Client: The target is a DinB family protein from Actinomycetes: MRWKVEGLDELDARRSLTPTGLSLLGLVHHTAVCACEYFGVVFDRPFPEPTPDVDADPHADFVVPAEVSLAEALGYVDRAWAHADATIDALDLDATGVVPWWTAPRDVVTLRRVLVHMVAEAHRHAGHADVLRERLDGLAGLRPDATNLPDDVTWHHHVARVDRTAREAAERSA

The starting minibinder is: MTKEEFALAMLARLKAAGEGSRAVEKLVEASAEVIENASPEERDAFLSPLYDDMRAVFIDDEPDWR

Computed backbone of the complex, before any changes:
Amino acid sequence: MRWKVEGLDELDARRSLTPTGLSLLGLVHHTAVCACEYFGVVFDRPFPEPTPDVDADPHADFVVPAEVSLAEALGYVDRAWAHADATIDALDLDATGVVPWWTAPRDVVTLRRVLVHMVAEAHRHAGHADVLRERLDGLAGLRPDATNLPDDVTWHHHVARVDRTAREAAERSA
Amino acid sequence: MTKEEFALAMLARLKAAGEGSRAVEKLVEASAEVIENASPEERDAFLSPLYDDMRAVFIDDEPDWR
Repeated sequence: MRWKVEGLDELDARRSLTPTGLSLLGLVHHTAVCACEYFGVVFDRPFPEPTPDVDADPHADFVVPAEVSLAEALGYVDRAWAHADATIDALDLDATGVVPWWTAPRDVVTLRRVLVHMVAEAHRHAGHADVLRERLDGLAGLRPDATNLPDDVTWHHHVARVDRTAREAAERSA
Repeated sequence: MTKEEFALAMLARLKAAGEGSRAVEKLVEASAEVIENASPEERDAFLSPLYDDMRAVFIDDEPDWR
């Protein structure tokens, strides 16, 4: 999902693309903050750089301040994931931790529980980024080297068919 | 399909997608070691907690999503 920000200028990487204020950089940043917290403080291995105060502002990690450049923000994302990966490598699946923002007794977790949680988190937000990038400039697909899209499709015919069936179905229900 | 076959197939698909790849690799490596070297009882002891964690994340509607 980080690659869904590549090739964008500052405005397009940051601007809101939904009524709830989702942006491509916001999603990439949010997911990296989650990773370095779940694989950081949870296992008594705090990430050594500041993280947004989501207790004070639940949207804080979805916004990168204007004074932080896109290049600086992506560098932070890379360091956050490197920290998370180091924790994953260092601990056994049965290693225990405490999630400070979860309610007891569920706040006591294993590395395995957090691995499953963050795999789900990362893939959900990757799906969000895929759709947002496609709406922004038409870049689509799962990965740069394997989009999982058919090669021999006339996309505007498919779009027209989708929209026609939507209008026809709505007329039948009226 | 067995629990083992399902878990391995799902982990392989997630690894191919590339998101959280280190986390997926950790789970795949641990699973492969258990499958190659463990008794049926030891395999079940590994897979039951993994299944329970998958259920907690994907089915039980945990309110702690950010």

Consultant: Every structure and binding effect discussed here is predicted, not measured.

Client: The first round is Ala17→Thr/Glu19→Ile/Pro63→Asp. Binder Ala17 grazes target His123, Leu142 and Arg143; Glu19 meets target Met1, Ala122, His123 and Ala126; Pro63 has no lasting contact. Would this hurt the binder's grip?

Consultant: No, predicted binding improves greatly, and this becomes the parent sequence. Thr17 hydrogen-bonds to target His123 and, through backbone, Arg143. Ile19 keeps its neighbours except Met1. Asp63 forms a salt bridge with target Arg113 and a hydrogen bond with His117. The added polar pairings may help, but no mutation is isolated.

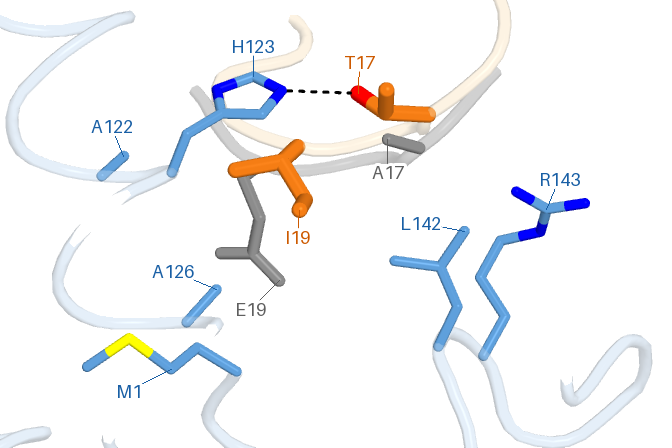
Glu19→Ile and Ala17→Thr, with old side chains gray, new ones orange, and target residues including Ala122, His123 and Arg143 blue. The close-ups each come from a single predicted structure, whose polar contacts are dashed; only those that persist from model to model count as bonds in the text.

Client: Binder Arg22 lies against target Asp85 and Ile88 and pairs with Asp89. What would you expect from Arg22→Lys?

Consultant: Expect roughly unchanged binding, so the parent sequence stays. Lysine keeps the Asp89 salt bridge, suggesting that either positive side chain suits this acidic patch.

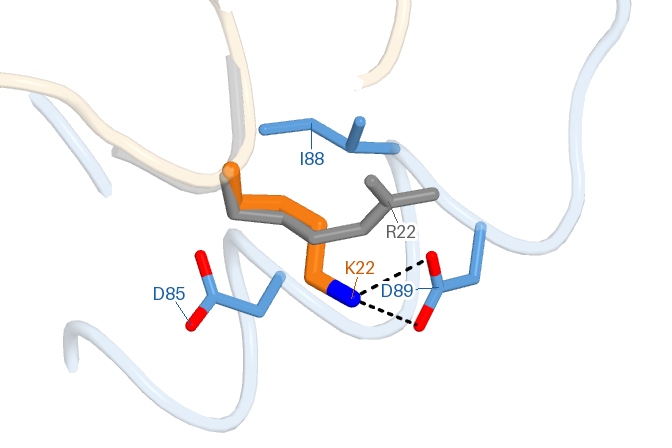
Arg22→Lys beside target Asp85, Ile88 and Asp89.

Client: Is Lys26→Arg/Met54→Leu/Asp64→Glu favourable? Binder Lys26 hydrogen-bonds to the target backbone at Ile88 and Leu91, Met54 touches target Val116, and Asp64 contacts target Trp102.

Consultant: Yes, it is predicted to be favourable, and all three carry forward. Arg26 and Leu54 keep the same partners, while Glu64 adds hydrogen bonds to target Thr103. Glutamate's longer reach is a plausible reason, though the others may contribute.

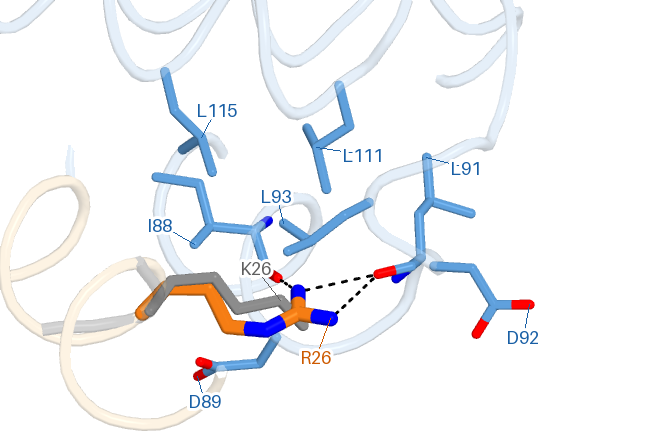
Lys26→Arg beside target Ile88, Leu91 and Leu93.

Client: Binder Ile19 rests on target Ala122, His123 and Ala126. Weaker or stronger with Ile19→His?

Consultant: Much weaker, by prediction. Histidine keeps only His123. The small, nonpolar alanines probably suit an aliphatic neighbour better than a polar ring.

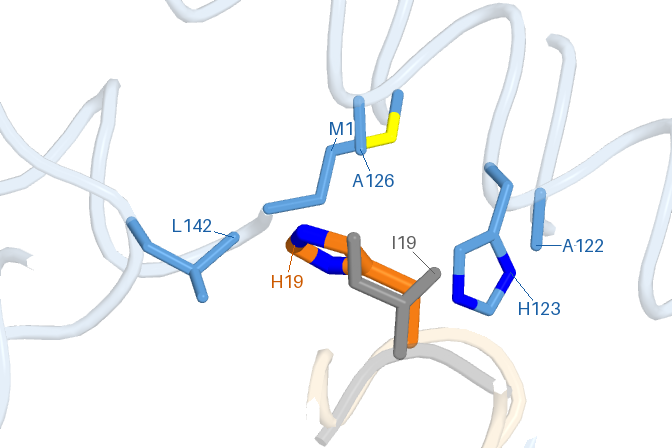
Ile19→His beside target Ala122, His123 and Ala126.

Client: Binder Ala16 has a backbone hydrogen bond with target Arg143, and Glu64 engages target Trp102 and Thr103. Would Ala16→Gln/Glu64→Val loosen the grip?

Consultant: Yes, modelled binding weakens. Gln16 keeps the backbone bond and Val64 stays against Trp102, but the Thr103 bonds disappear. Valine's side chain cannot hydrogen-bond, which may explain the loss, although Gln16 could share the blame.

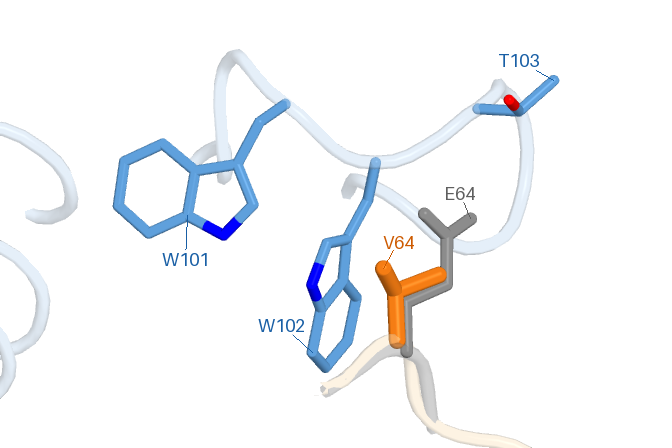
Glu64→Val beside target Trp101, Trp102 and Thr103.

Client: Binder Ala23 touches only target Leu115. What should I expect from Ala23→Leu?

Consultant: Expect stronger binding, and a new parent sequence. Leu23 reaches target Phe39, Trp81, Met118 and Val119 as well as Leu115. It appears to fill a hydrophobic pocket that alanine's methyl group leaves mostly empty.

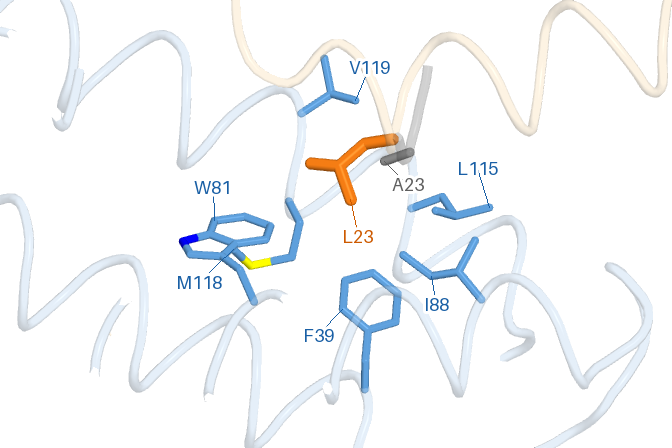
Ala23→Leu among target Phe39, Trp81, Leu115, Met118 and Val119.

Client: Could you say whether Ala16→Gln/Leu23→Tyr/Asp53→Tyr is favourable? Binder Ala16 bonds with target Arg143, Leu23 occupies that pocket, and Asp53 forms salt bridges with target Arg112 and Arg113.

Consultant: No, the prediction is strongly unfavourable. No reliable bound arrangement emerges, so there are no contacts to interpret. Tyrosine may be too bulky at 23, and cannot replace the negative charge at 53.

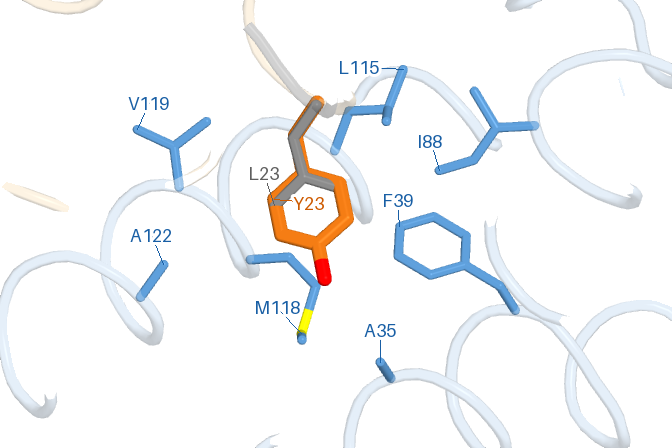
Leu23→Tyr with target Phe39, Leu115, Met118 and Val119.

Client: Binder Glu64 still holds target Trp102 and Thr103. Weaker or stronger with Glu64→His alone?

Consultant: Weaker in the model. Like valine, histidine keeps Trp102 and loses Thr103; binder Glu62 also loses its backbone bond with target Arg106. A flexible, acidic hydrogen-bond acceptor seems to suit this spot better.

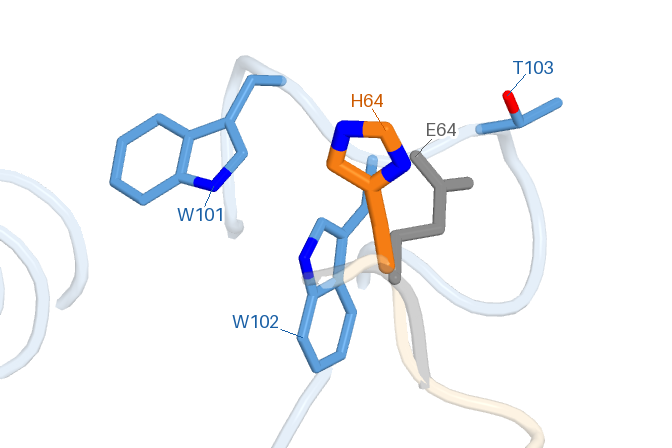
Glu64→His beside target Trp101, Trp102 and Thr103.

Client: Would Arg26→Lys/Glu62→Leu/Trp65→Pro hurt? Binder Arg26 bonds to target Ile88 and Leu91, Glu62 meets target Arg106 and Arg113, and Trp65 covers target His117, Ala120 and Glu121.

Consultant: Yes, it is predicted to weaken binding. Lys26 keeps the same contacts, but Leu62 gives up the Arg113 salt bridge and Pro65 has no stable partner. This round cannot tell us which change matters.

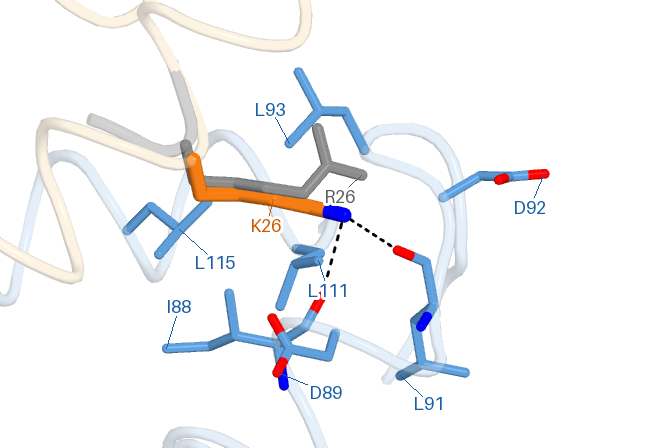
Arg26→Lys beside target Ile88, Leu91 and Leu93.

Client: What would you expect from Leu23→Lys/Leu50→Met/Leu54→Phe? These binder leucines contact the target's hydrophobic pocket, Arg112 and Val116, respectively.

Consultant: Expect far weaker binding. Met50 and Phe54 keep their partners, while Lys23 stays in the pocket but loses target Trp81. Burying a charge among nonpolar residues is a likely cost, though the other mutations may add to it.

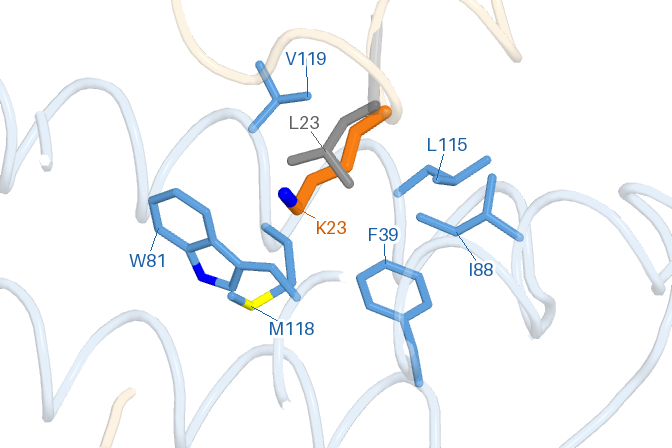
Leu23→Lys with target Phe39, Trp81, Leu115 and Met118.

Client: Is Trp65→Lys a favourable change, given that the binder's tryptophan lies on target His117, Ala120 and Glu121?

Consultant: No, it is computed to be unfavourable. Lys65 leaves that surface and only brushes target Trp102, and binder Glu62 loses its salt bridge with target Arg113. A positive charge may unsettle this acidic binder loop.

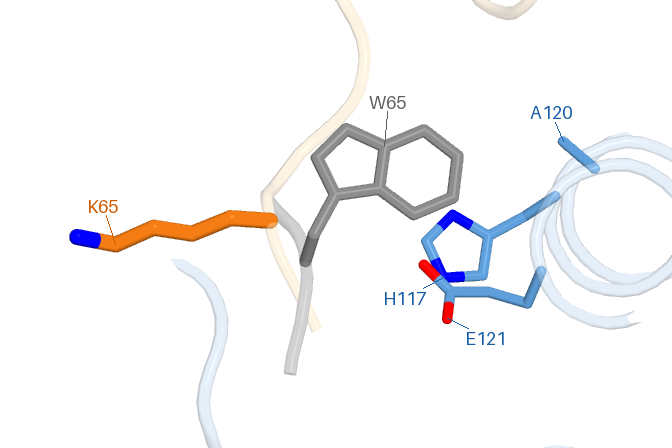
Trp65→Lys with target His117, Ala120 and Glu121.

Client: Binder loop residues Gly20 and Ala38 make no consistent target contact. Weaker or stronger with Gly20→Ala/Ala38→Ser?

Consultant: Stronger, the prediction says, and both join the parent sequence. Ala20 just reaches target Ala122, Ser38 stays off the interface, and binder Leu14 gains contact with target His123. The contacts explain little; replacing glycine might stiffen the loop.

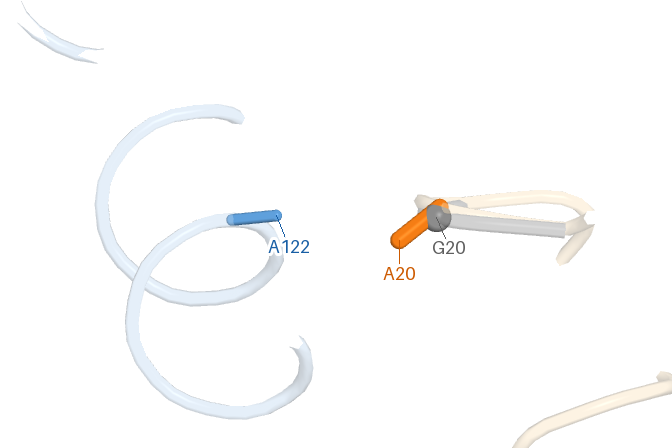
Gly20→Ala near target Ala122.

Client: Would Arg26→Phe/Leu54→Ile/Val57→Ile hurt the grip? Binder Arg26 bonds to the target backbone, Leu54 touches target Val116, and Val57 sits against target Arg113, Val116 and His117.

Consultant: Yes, predicted binding falls sharply, and the binder cannot be placed with confidence. Phenylalanine cannot donate arginine's hydrogen bonds, and the isoleucines may fit poorly around Val116, but both explanations are conjecture.

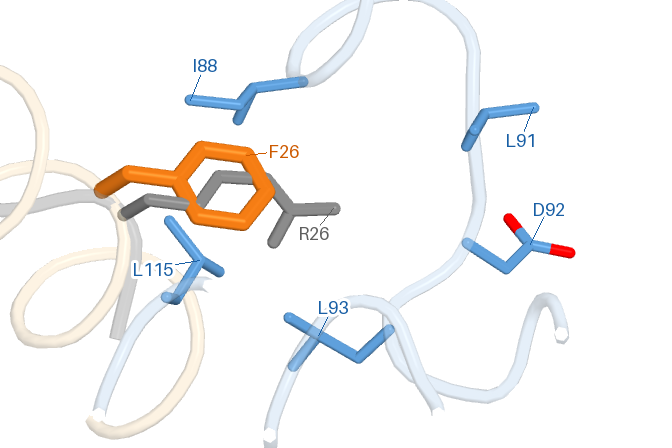
Arg26→Phe with target Ile88, Leu91 and Leu93.

Client: Binder Ala9 has no regular target partner, and Pro49 only skims target Arg112. What would you expect from Ala9→Gln/Pro49→Ala?

Consultant: Expect much weaker binding. Neither position changes its contacts, yet binder Leu14 loses target Val119 and His123, and Ala16 loses its bond with target Arg143. The binder may be sitting differently.

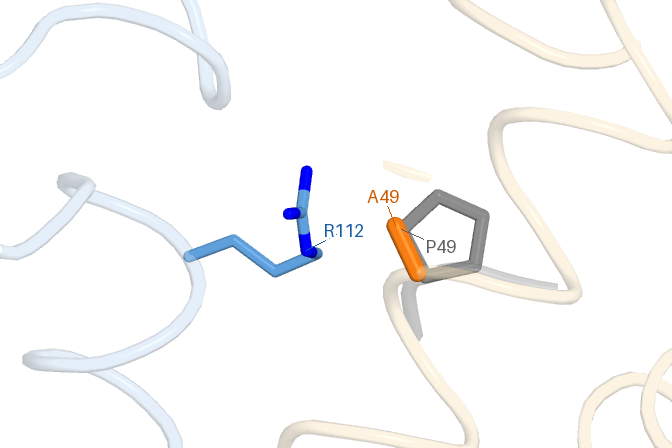
Pro49→Ala near target Arg112.

Client: Is Pro49→Ala favourable alone, changing just that light contact with target Arg112?

Consultant: No, it is predicted to be very unfavourable even without Gln9. Ala49 still skims Arg112, but the same first-helix contacts vanish, while binder Ala30 and Phe46 gain target Leu93 and Arg112, respectively. Proline probably shapes the third helix in a way that seats the whole binder.

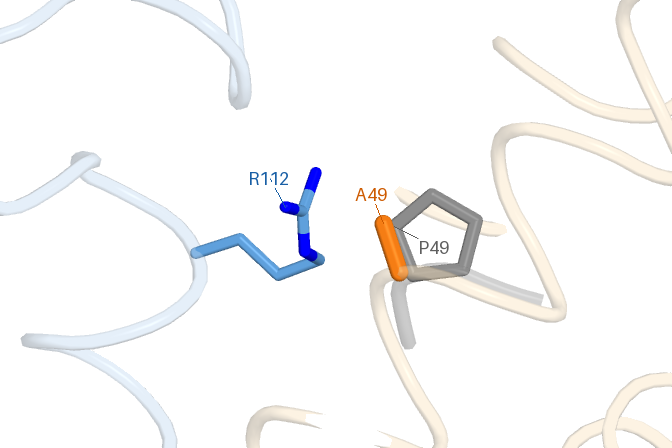
Pro49→Ala as a single mutation, with target Arg112.

Client: Weaker or stronger with Leu47→Phe/Trp65→Pro? Binder Leu47 has no persistent target contact, and Trp65 rests on target His117, Ala120 and Glu121.

Consultant: Stronger in the prediction, making this the parent sequence. Phe47 stays off the target and Pro65 hardly meets Glu121. Binder Pro49 settles against target Arg112, Asp53 against target Val116, and Arg66 gains a backbone bond with target Tyr38, while some loop contacts go. Altered internal packing or loop shape could be responsible; neither mutation can be credited alone.

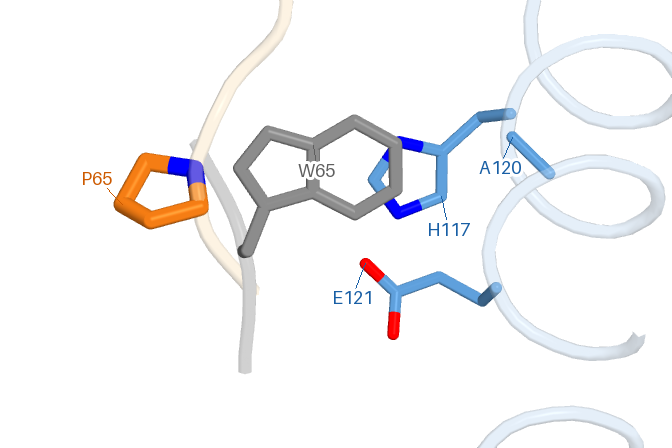
Trp65→Pro with target His117, Ala120 and Glu121.

Client: Binder Arg66 pairs with target Glu37 and contacts Tyr38, Val54, Trp101 and Trp102 there. Would Arg66→Met hurt the grip?

Consultant: No, binding is expected to hold steady, and the parent sequence stays. Met66 keeps the Tyr38 backbone bond and touches target His30, losing the rest. A salt bridge at the chain's end may be worth little.

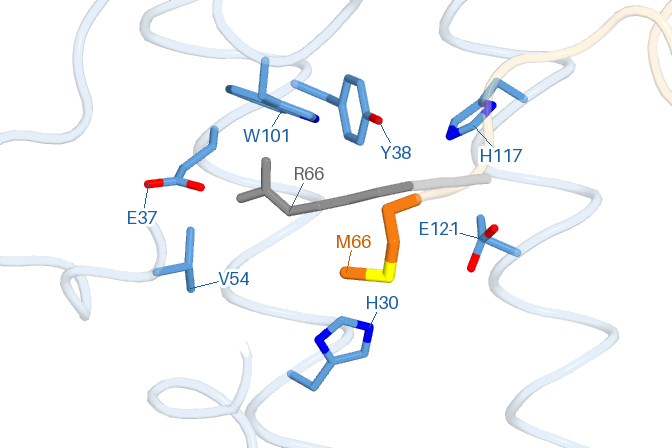
Arg66→Met with target His30, Glu37, Tyr38 and Trp101.

Client: What would you expect from Arg22→Lys/Asp53→Gln/Pro65→His? Binder Arg22 pairs with target Asp89, Asp53 pairs with target Arg112, and Pro65 grazes target Glu121.

Consultant: Expect far weaker binding. Both salt bridges disappear, Gln53 lacks aspartate's bond to the target Arg113 backbone, and His65 only brushes target Trp102. Since Arg22→Lys alone is neutral in an earlier parent sequence, suspicion falls more on Gln53 or His65.

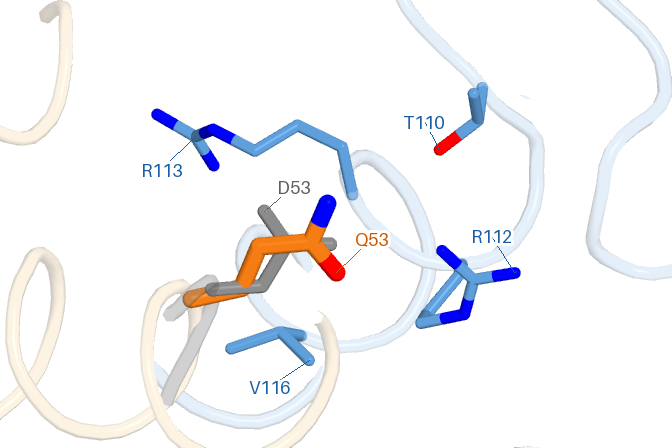
Asp53→Gln beside target Arg112, Arg113 and Val116.

Client: Which design comes out best overall?

Consultant: The parent sequence formed by adding Leu47→Phe/Trp65→Pro. It has a confidently modelled interface and is predicted to bind far better than the start: MTKEEFALAMLARLKATGIASRLVERLVEASAEVIENSSPEERDAFFSPLYDDLRAVFIDDEDEPR

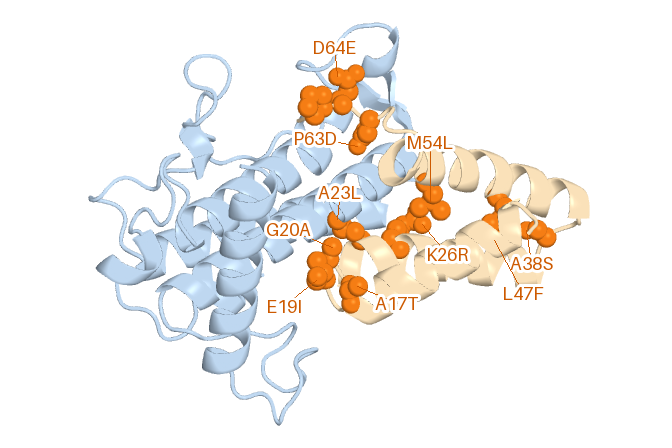
The final complex, with the target pale blue, the binder pale orange, and side chains that differ from the start as orange spheres.

Client: What does this target want from a binder?

Consultant: The predictions favour nonpolar cover along the target helix from Leu115 to Ala126. Binder Leu23 fills the pocket by target Phe39 and Trp81, Ile19 covers target Ala122 and Ala126, and binder Leu54, Val57 and Phe58 surround target Val116.

Around that core they favour matched polar groups: Thr17 for target His123, a positive residue at 22 for target Asp89, a hydrogen-bond donor at 26 for the target backbone, and acids at 53, 63 and 64 for target Arg112, Arg113 and Arg106. Much of that evidence comes from combined mutations. They also favour keeping binder Pro49, apparently for shape, while position 66 tolerates methionine.

In the binder, they argue against histidine at 19 or 64, alanine at 49 and lysine at 65 and, less certainly, against lysine or tyrosine at 23, phenylalanine at 26 and removing the charge at 53.